Client: The target is a DUF4247 domain-containing protein from Rhodococcus: MIGAALLATPACGSQARDHIADTYEYRGTSGDIDTYYSPDPVGTTVSRIVAEDEPAARQADGGNEYLRYDDDIVTVGAAPEGGSTITVEDLDGRYSSGGFVFLGPGFTPGSPAAGNPAGGSGSAK

The starting nanobody, numbered sequentially along its chain, is: QVQLVESGGGLVQVGGSLRLSCVVSGSISRIYHIGWYRQAPGKRREMVADILKNGSTMYAGSVKGRFTISRDNAKKTSYLQMNNVKPEDTGVYYCRLPYRGSYWGQGTQVTVSS

Computed backbone of the complex, before any changes:
Amino acid sequence: MIGAALLATPACGSQARDHIADTYEYRGTSGDIDTYYSPDPVGTTVSRIVAEDEPAARQADGGNEYLRYDDDIVTVGAAPEGGSTITVEDLDGRYSSGGFVFLGPGFTPGSPAAGNPAGGSGSAK
Amino acid sequence: QVQLVESGGGLVQVGGSLRLSCVVSGSISRIYHIGWYRQAPGKRREMVADILKNGSTMYAGSVKGRFTISRDNAKKTSYLQMNNVKPEDTGVYYCRLPYRGSYWGQGTQVTVSS
């Protein structure tokens, strides 16, 4: 029953998801998308997330910041009440169906893993 | 429950140094980032410094080069080393822990006198 090691296995590439889940206020789940809240502005929120967990691809569009990781896509946008809304979804949903290809290189299904390893999947570190 | 307790505040002369501590207690799985904020009389609370789990730091421009934030994960403690303090550094210093929301300490007063 040791869930932490299984949930945080480096081979799964889910460090950003764990970081976000432990750090920000959970606001709910709709379908495959988990939503969180940060009282900080979008730029500050993104800076903290990427400084801890560098994404494989990053792109701004329409006031949102999109961060593609090995197993997840994280989106940060302005919240209606101020601060930031953070969404996390795995790559099996909209991503695998091409829902993010409008963001360009790095957001197409099959894009390279994050970090130093080029192309394909990188080693867990 | 999670609690944050600041300590180390007090009176310090212009140009002097002071070290603040923030001890986090309670059942916490991981501390990803922890920060220091301050509030001068009649002003809004402002960010001073932030430190992430991997050691990355961020500073307000007004304190960069003078203040250093650090953390000791084993003690669940963050430190704010304040060097070359100025009158405008006077205020109540709070630590903030983003952990499934935000936890705040009750603050420690820093007063810079000539």
């Amino acid at each position: 029953m040791i869930g932490a090691a299984l949930l945080a296995t480096p081979a799964c590439g889910s460090q950003a998801r764990d970081h976000i889940a432990d750090t920000y206020e959970y606001r709910g789940t709709s379908g495959d998308i988990d939503t969180y809240y940060s009282p900080d502005p979008v730029g500050t929120t993104v800076s903290r997330i990427v400084a801890e967990d560098e994404p494989a691809a990053r792109q701004a569009d329409g006031g949102n910041e999109y961060l593609r990781y090995d197993d997840d896509i994280v989106t940060v946008g302005a919240a209606p009440e101020g601060g930031s809304t953070i969404t996390v979804e795995d790559l099996d949903g909209r991503y695998s169906s091409g829902g993010f290809v409008f963001l360009g290189p790095g957001f197409t299904p099959g894009s390279p893993a994050a970090g130093n390893p080029a192309g394909g999947s990188g080693s867990a570190k | 429950q999670v609690q944050l307790v600041e300590s180390g505040g007090g009176l310090v002369q212009v140009g002097g140094s002071l070290r603040l501590s923030c001890v986090v207690s309670g059942s916490i799985s991981r501390i990803y980032h922890i920060g220091w904020y301050r509030q001068a009389p009649g002003k809004r609370r402002e960010m001073v410094a932030d430190i992430l789990k991997n050691g990355s730091t961020m500073y307000a421009g007004s304190v960069k080069g003078r203040f250093t934030i650090s953390r000791d994960n084993a003690k669940k403690t963050s430190y704010l080393q304040m060097n070359n303090v100025k009158p405008e550094d006077t205020g109540v210093y709070y630590c903030r822990l983003p952990y499934r929301g935000s936890y705040w300490g009750q603050g420690t007063q820093v007063t810079v006198s000539s």

Consultant: Every structure and binding outcome here is a prediction, with no measurement behind it.

Client: Should the binder substitution N54->I go into affinity maturation?

Consultant: No; it is predicted to undermine binding badly. N54, in CDR2, hydrogen-bonds to the backbone of target A51 and rests against target E52, with which it also has a backbone hydrogen bond. The variant has no reliable pose. Isoleucine's side chain cannot form hydrogen bonds, which may be the trouble. The starting design remains our template.

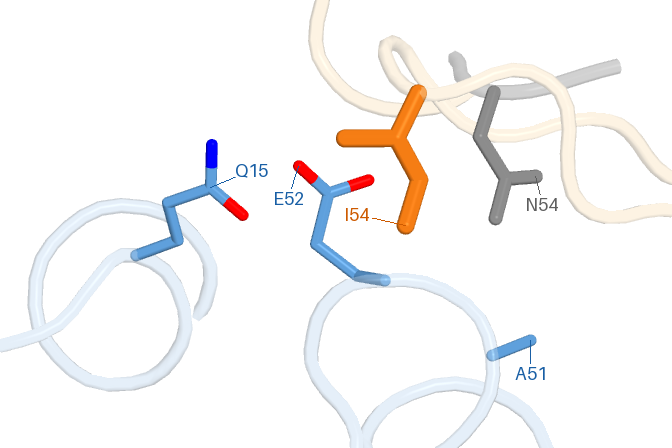
N54->I, with the old side chain in gray, the new one in orange, and target Q15, A51 and E52 in blue. Here and below, any dashes link polar atoms that lie close in one sampled model; the text counts only contacts that most of the models share.

Client: Would Y99->F be a step backward for this binder?

Consultant: Yes, predicted binding worsens, so Y99 stays. This CDR3 residue pairs its backbone with that of target T23, and the variant cannot be placed with confidence. Phenylalanine lacks only the hydroxyl and could make the same backbone bond, so the contacts do not explain the loss.

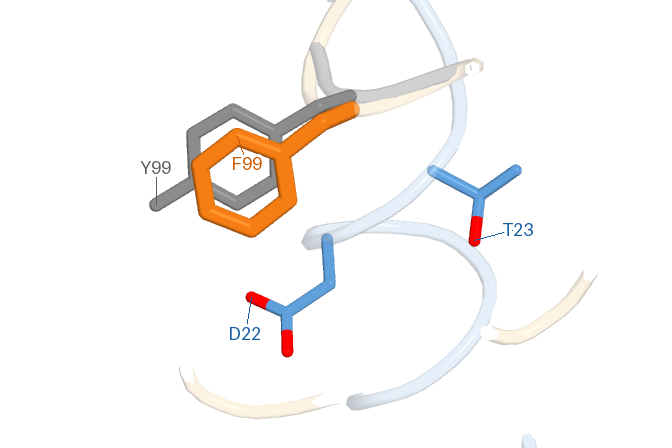
Y99->F beside target D22 and T23.

Client: Would swapping the template for the K53->R variant improve our hit?

Consultant: Yes, a predicted improvement. In CDR2, K53 has a backbone hydrogen bond with target E52, whereas R53 forms a salt bridge with it. Arginine's longer reach and broad charged tip probably suit that carboxylate. The gain comes despite lost packing between binder H33 and target T23, binder L52 and target A51, and binder N54 and target E52. R53 joins the template.

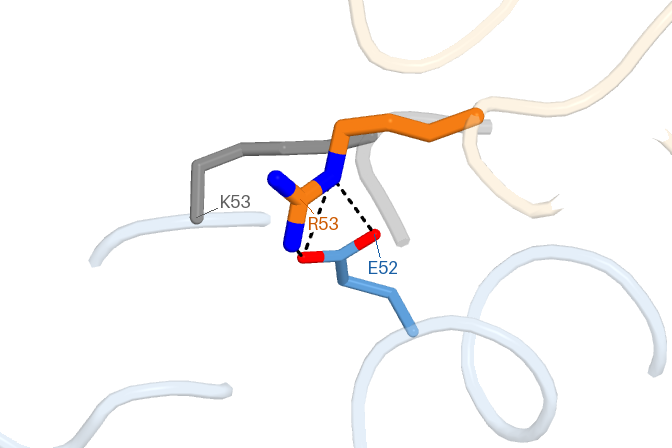
K53->R beside target E52.

Client: Is binding impaired by R100->N?

Consultant: Yes, severely, in the prediction. R100, in CDR3, makes backbone-to-backbone hydrogen bonds with target D22 and T23, lies against D22 and forms a salt bridge with it. No dependable pose emerges with asparagine. It is both shorter and uncharged, and this round cannot separate those effects. The template keeps R100.

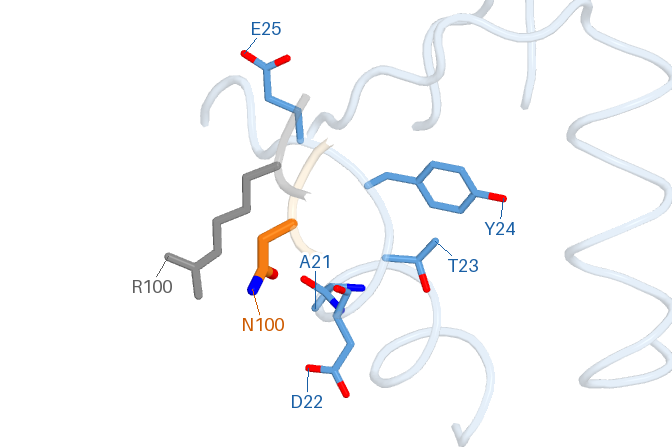
R100->N with target residues A21 through E25.

Client: Does D50->T belong in affinity maturation?

Consultant: No; it is expected to weaken binding greatly. Binder D50, in CDR2, forms a salt bridge with R48 on a target helix. Threonine has no negative charge to offer that arginine, a likely reason the variant finds no convincing position on the target. D50 stays.

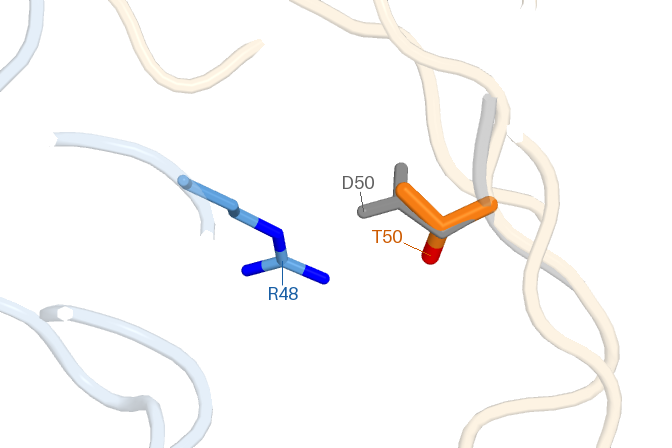
D50->T laid onto the earlier design's pose, beside target R48.

Client: Would H33->R set the binder back?

Consultant: Yes, modelled binding worsens sharply, and the template keeps H33. This CDR1 histidine sits against target R48. The variant's pose is uncertain, but a longer, positively charged side chain could plausibly crowd and repel the target's arginine.

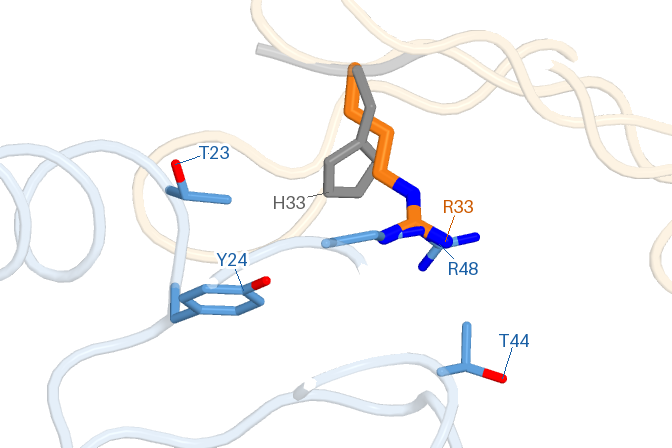
H33->R laid onto the earlier design's pose, with target T23, Y24, T44 and R48.

Client: Would we have a better hit with the R96->K variant as the template?

Consultant: No, it is a large predicted setback. R96, in CDR3, forms a salt bridge with target D40 while sitting near the like charge of target R48. Lysine keeps the charge, yet gives no trustworthy pose. That suggests arginine's reach or hydrogen-bonding geometry matters here, and R96 stays.

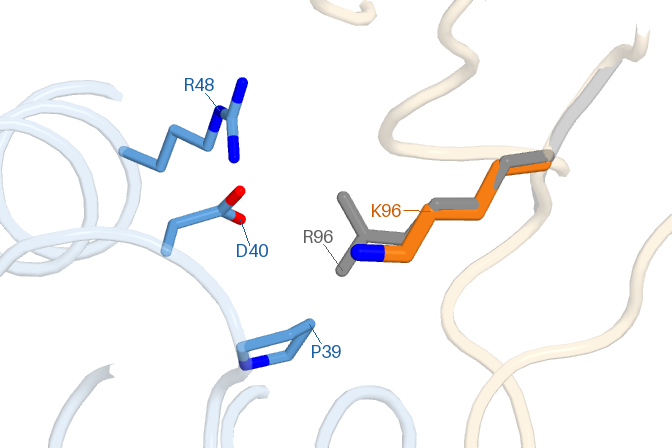
R96->K laid onto the earlier design's pose, with target P39, D40 and R48.

Client: Does Y32->W impair binding?

Consultant: Yes, it is predicted to. Y32, in CDR1, leans on target H19 and E52. Tryptophan keeps those contacts and adds packing and a hydrogen bond with target D22. Binder H33 also regains target T23, and binder R53 gains a backbone hydrogen bond with target E52. These additions do not account for the decline, a reminder that more contacts need not mean a better design. Y32 stays.

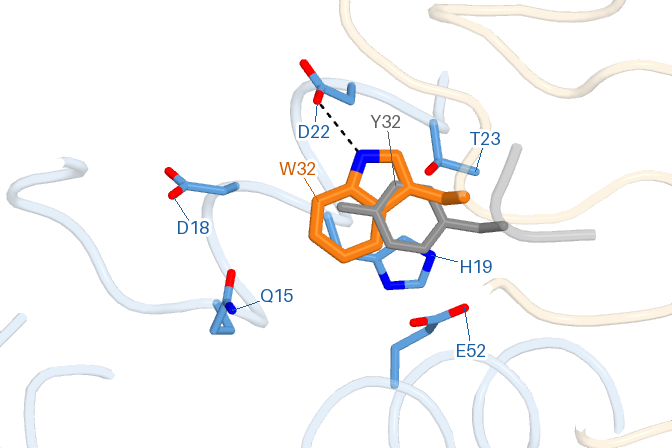
Y32->W among target residues including H19, D22, T23 and E52.

Client: Should P98->L be carried into affinity maturation?

Consultant: Yes; it boosts predicted binding. In CDR3, P98 only grazes target D22 and T23, while leucine settles against T23. Binder Y37 gains a hydrogen bond to target R48, and binder L52 and R53 now meet target A51 and H19, respectively. In exchange, binder S29 loses its hydrogen bond to target D22, and binder Y32 leaves target H19 and E52. A larger nonpolar side chain and a freer backbone may both help the loop fit. L98 enters the template.

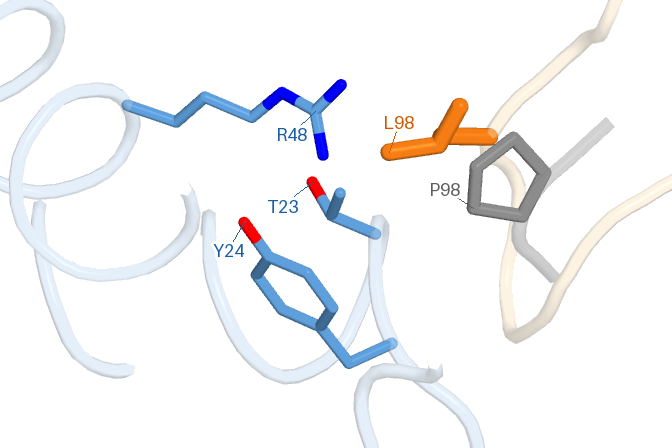
P98->L with target T23, Y24 and R48.

Client: On this template, would Y99->F be a step backward?

Consultant: No, the prediction is more like standing still. Tyrosine and phenylalanine both merely brush target D22 and T23, so the hydroxyl appears to add little here. The same substitution fares worse on the starting design, which suggests its effect depends on the surrounding sequence. With nothing gained, Y99 stays.

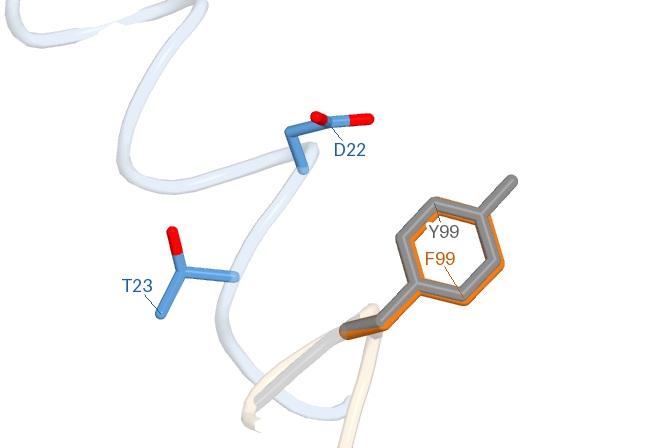
Y99->F with target D22 and T23.

Client: Would trading the template for the R100->V variant improve our hit?

Consultant: No, it is a major computed setback. Valine keeps the backbone hydrogen bonds with target D22 and T23 and still touches D22, but the salt bridge is gone. That need not be the cause: valine is also short and branches next to the backbone, and short length is something it shares with asparagine. R100 stays.

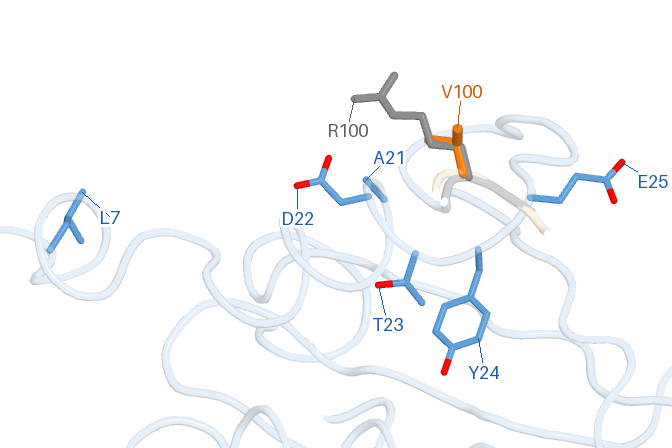
R100->V with target L7 and A21 through E25.

Client: Is binding impaired by L52->R?

Consultant: Yes, heavily, according to the prediction. Binder L52, in CDR2, nestles against A51 and E52 on the target helix. With arginine there is no credible pose to inspect. My inference is that this spot suits a compact nonpolar group, and that a long cation fits poorly so near target R48. The template keeps L52.

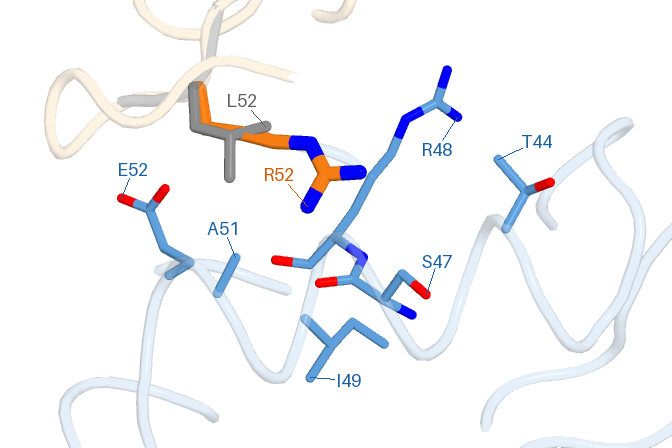
L52->R laid onto the earlier design's pose, with target residues including S47, R48, A51 and E52.

Client: Should S102->T go into affinity maturation?

Consultant: Yes; it is expected to boost binding. Serine and threonine alike make only glancing contact with target P39 from CDR3. The differences lie elsewhere: binder L98 now rests on P39, while binder L52 loses contact with target A51 and binder N54 loses a hydrogen bond to the backbone of target E52. The benefit may be indirect, with the branched threonine adjusting how the loop sits. T102 joins the template.

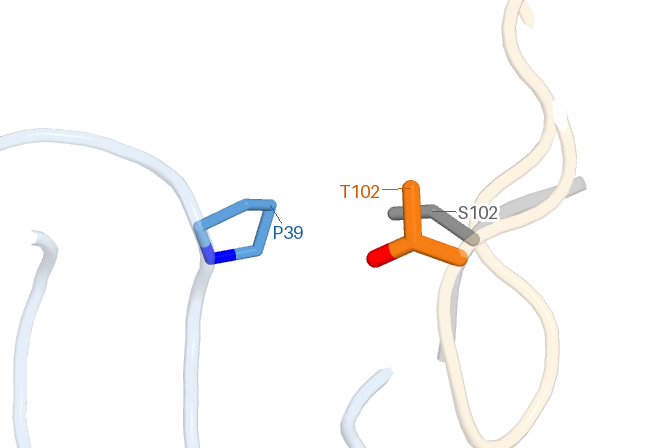
S102->T beside target P39.

Client: Would D50->G be a step backward for the binder?

Consultant: Yes, predicted binding is far worse. In this template, D50 both presses against target R48 and pairs with its charge. Glycine removes the side chain altogether and may loosen the backbone too, and the variant has no settled pose. D50 stays.

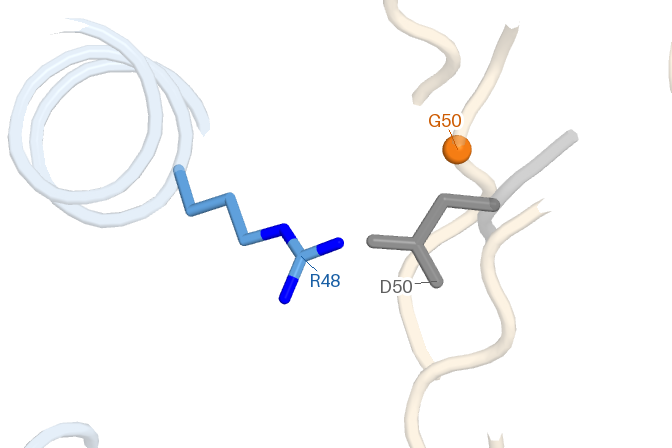
D50->G beside target R48.

Client: Would switching to the D50->A variant improve our hit?

Consultant: No, this too is a large predicted setback, with no reliable placement, and the template is unchanged. Alanine avoids glycine's flexibility but still cannot form the salt bridge with target R48. Threonine, glycine and alanine all lack the carboxylate, making its loss the simplest explanation.

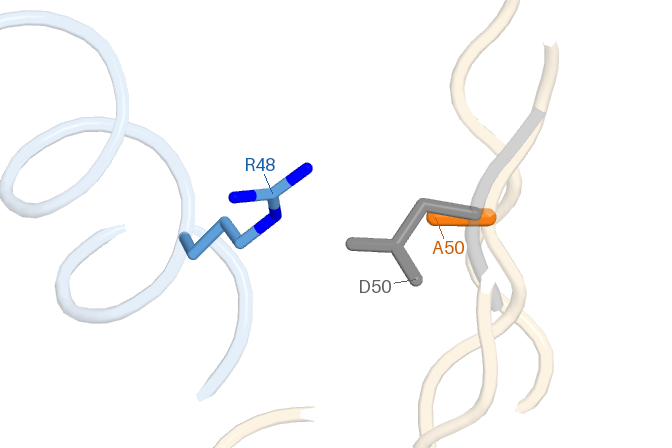
D50->A laid onto the earlier design's pose, beside target R48.

Client: Is binding impaired by R53->H?

Consultant: No, it is predicted to be preserved. R53 now touches target H19 and E52, with a hydrogen bond to H19, a backbone hydrogen bond with E52 and a salt bridge to target D22. Histidine gives up the salt bridge, keeps the rest and adds a hydrogen bond to E52. Binder L52 also recovers target A51, and binder N54 its bond to the E52 backbone. The changes seem to cancel, and R53 stays.

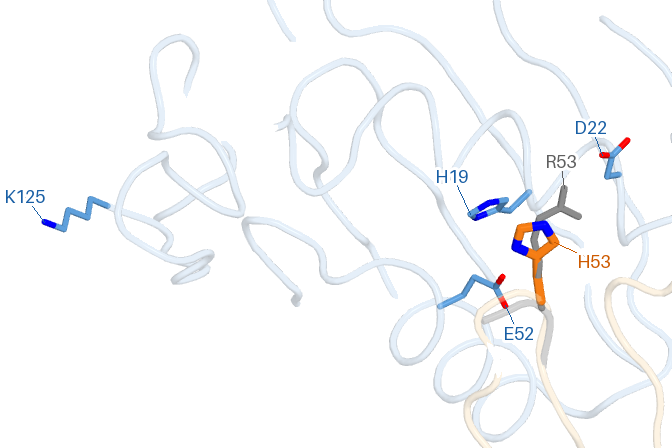
R53->H with target H19, D22, E52 and K125.

Client: Should the reversion L98->P go into affinity maturation?

Consultant: No; it undermines modelled binding. Leucine lies against target T23 and P39, whereas proline scarcely reaches T23. Binder S29 regains its hydrogen bond to target D22, and binder Y32 meets target H19 and D22. However, binder R53 loses its packing on H19 and its salt bridge with D22, and binder N54 loses a backbone hydrogen bond with target E52. As in the earlier round at this position, the arrangement with leucine appears to outweigh the CDR1 contacts it costs. L98 stays.

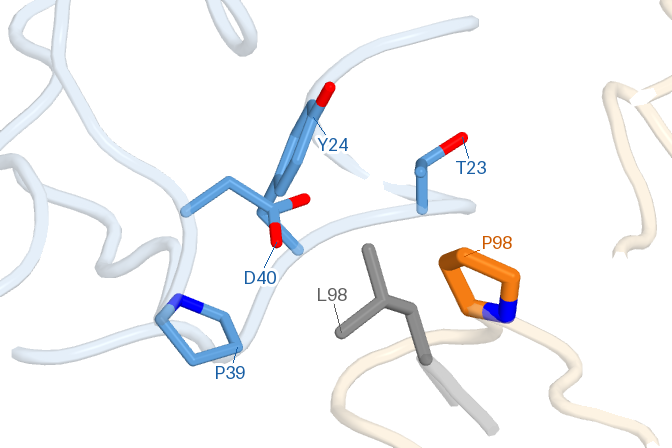
L98->P with target T23, Y24, P39 and D40.

Client: Would R100->E move this binder backward?

Consultant: No, predicted binding stays about level. Glutamate keeps the backbone hydrogen bonds with target D22 and T23 and the packing on D22, although it puts a negative charge beside that aspartate. Binder L52 also regains target A51. The salt bridge therefore looks dispensable. Glutamate, like arginine, is longer than asparagine or valine and unbranched near the backbone, which may matter more. The template retains R100.

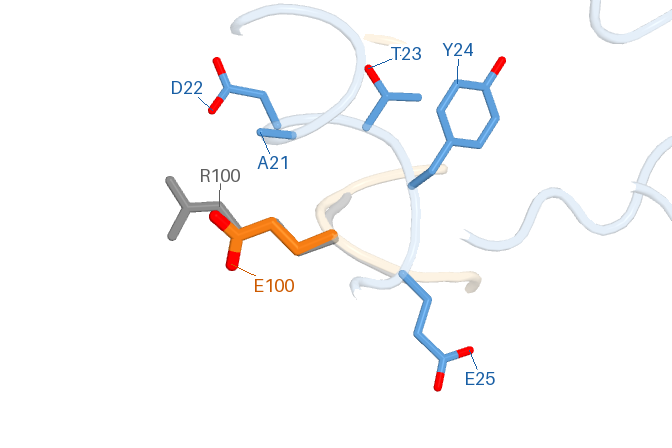
R100->E with target residues A21 through E25.

Client: Would replacing the template with the R100->K variant improve our hit?

Consultant: No, it is predicted to be a lateral change. Lysine reproduces arginine's backbone bonds with target D22 and T23, along with the packing and salt bridge at D22. That fits a preference for a long, flexible side chain here. R100 stays.

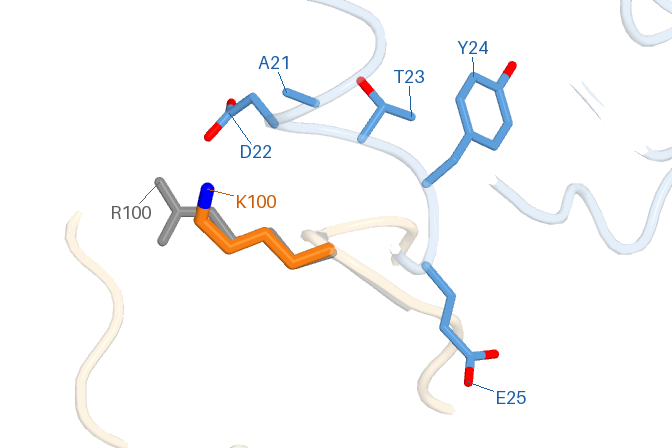
R100->K with target residues A21 through E25.

Client: Which design comes out best overall?

Consultant: The one carrying K53->R, P98->L and S102->T. It is predicted to bind far better than the starting nanobody, and its interface is modelled with confidence. Its sequence is: QVQLVESGGGLVQVGGSLRLSCVVSGSISRIYHIGWYRQAPGKRREMVADILRNGSTMYAGSVKGRFTISRDNAKKTSYLQMNNVKPEDTGVYYCRLLYRGTYWGQGTQVTVSS

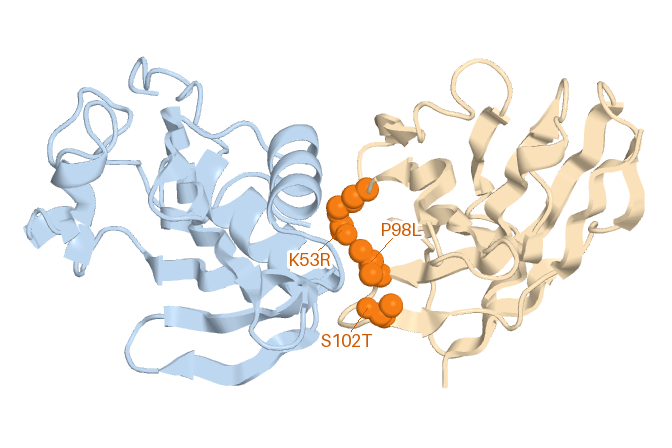
The whole final complex, with the target in pale blue, the binder in pale orange and the side chains that differ from the start as orange spheres.

Client: What does this target want from a binder?

Consultant: The predictions favor matched charges at binder D50, facing target R48, and at binder R96, facing target D40. Along the target helix bearing R48, A51 and E52, they favor a nonpolar L52 and a hydrogen-bonding N54 in CDR2, with the compact H33 of CDR1 nearby. Binder position 53 does well with arginine or histidine, either of which engages target H19 and E52.

In CDR3, the backbone of binder residues 99 to 101 pairs with target T23, and that of residue 100 with target D22 as well. The predictions favor leucine at 98 to cover target T23 and P39, threonine at 102, perhaps for loop shape, and a long, flexible side chain of either charge at 100.

They argue against removing the binder's acid at 50, placing arginine at 33 or 52, isoleucine at 54 or lysine at 96, and shortening 100 to asparagine or valine. Tryptophan at 32 and proline at 98 carry smaller but clear predicted costs, and phenylalanine at 99 is at best neutral.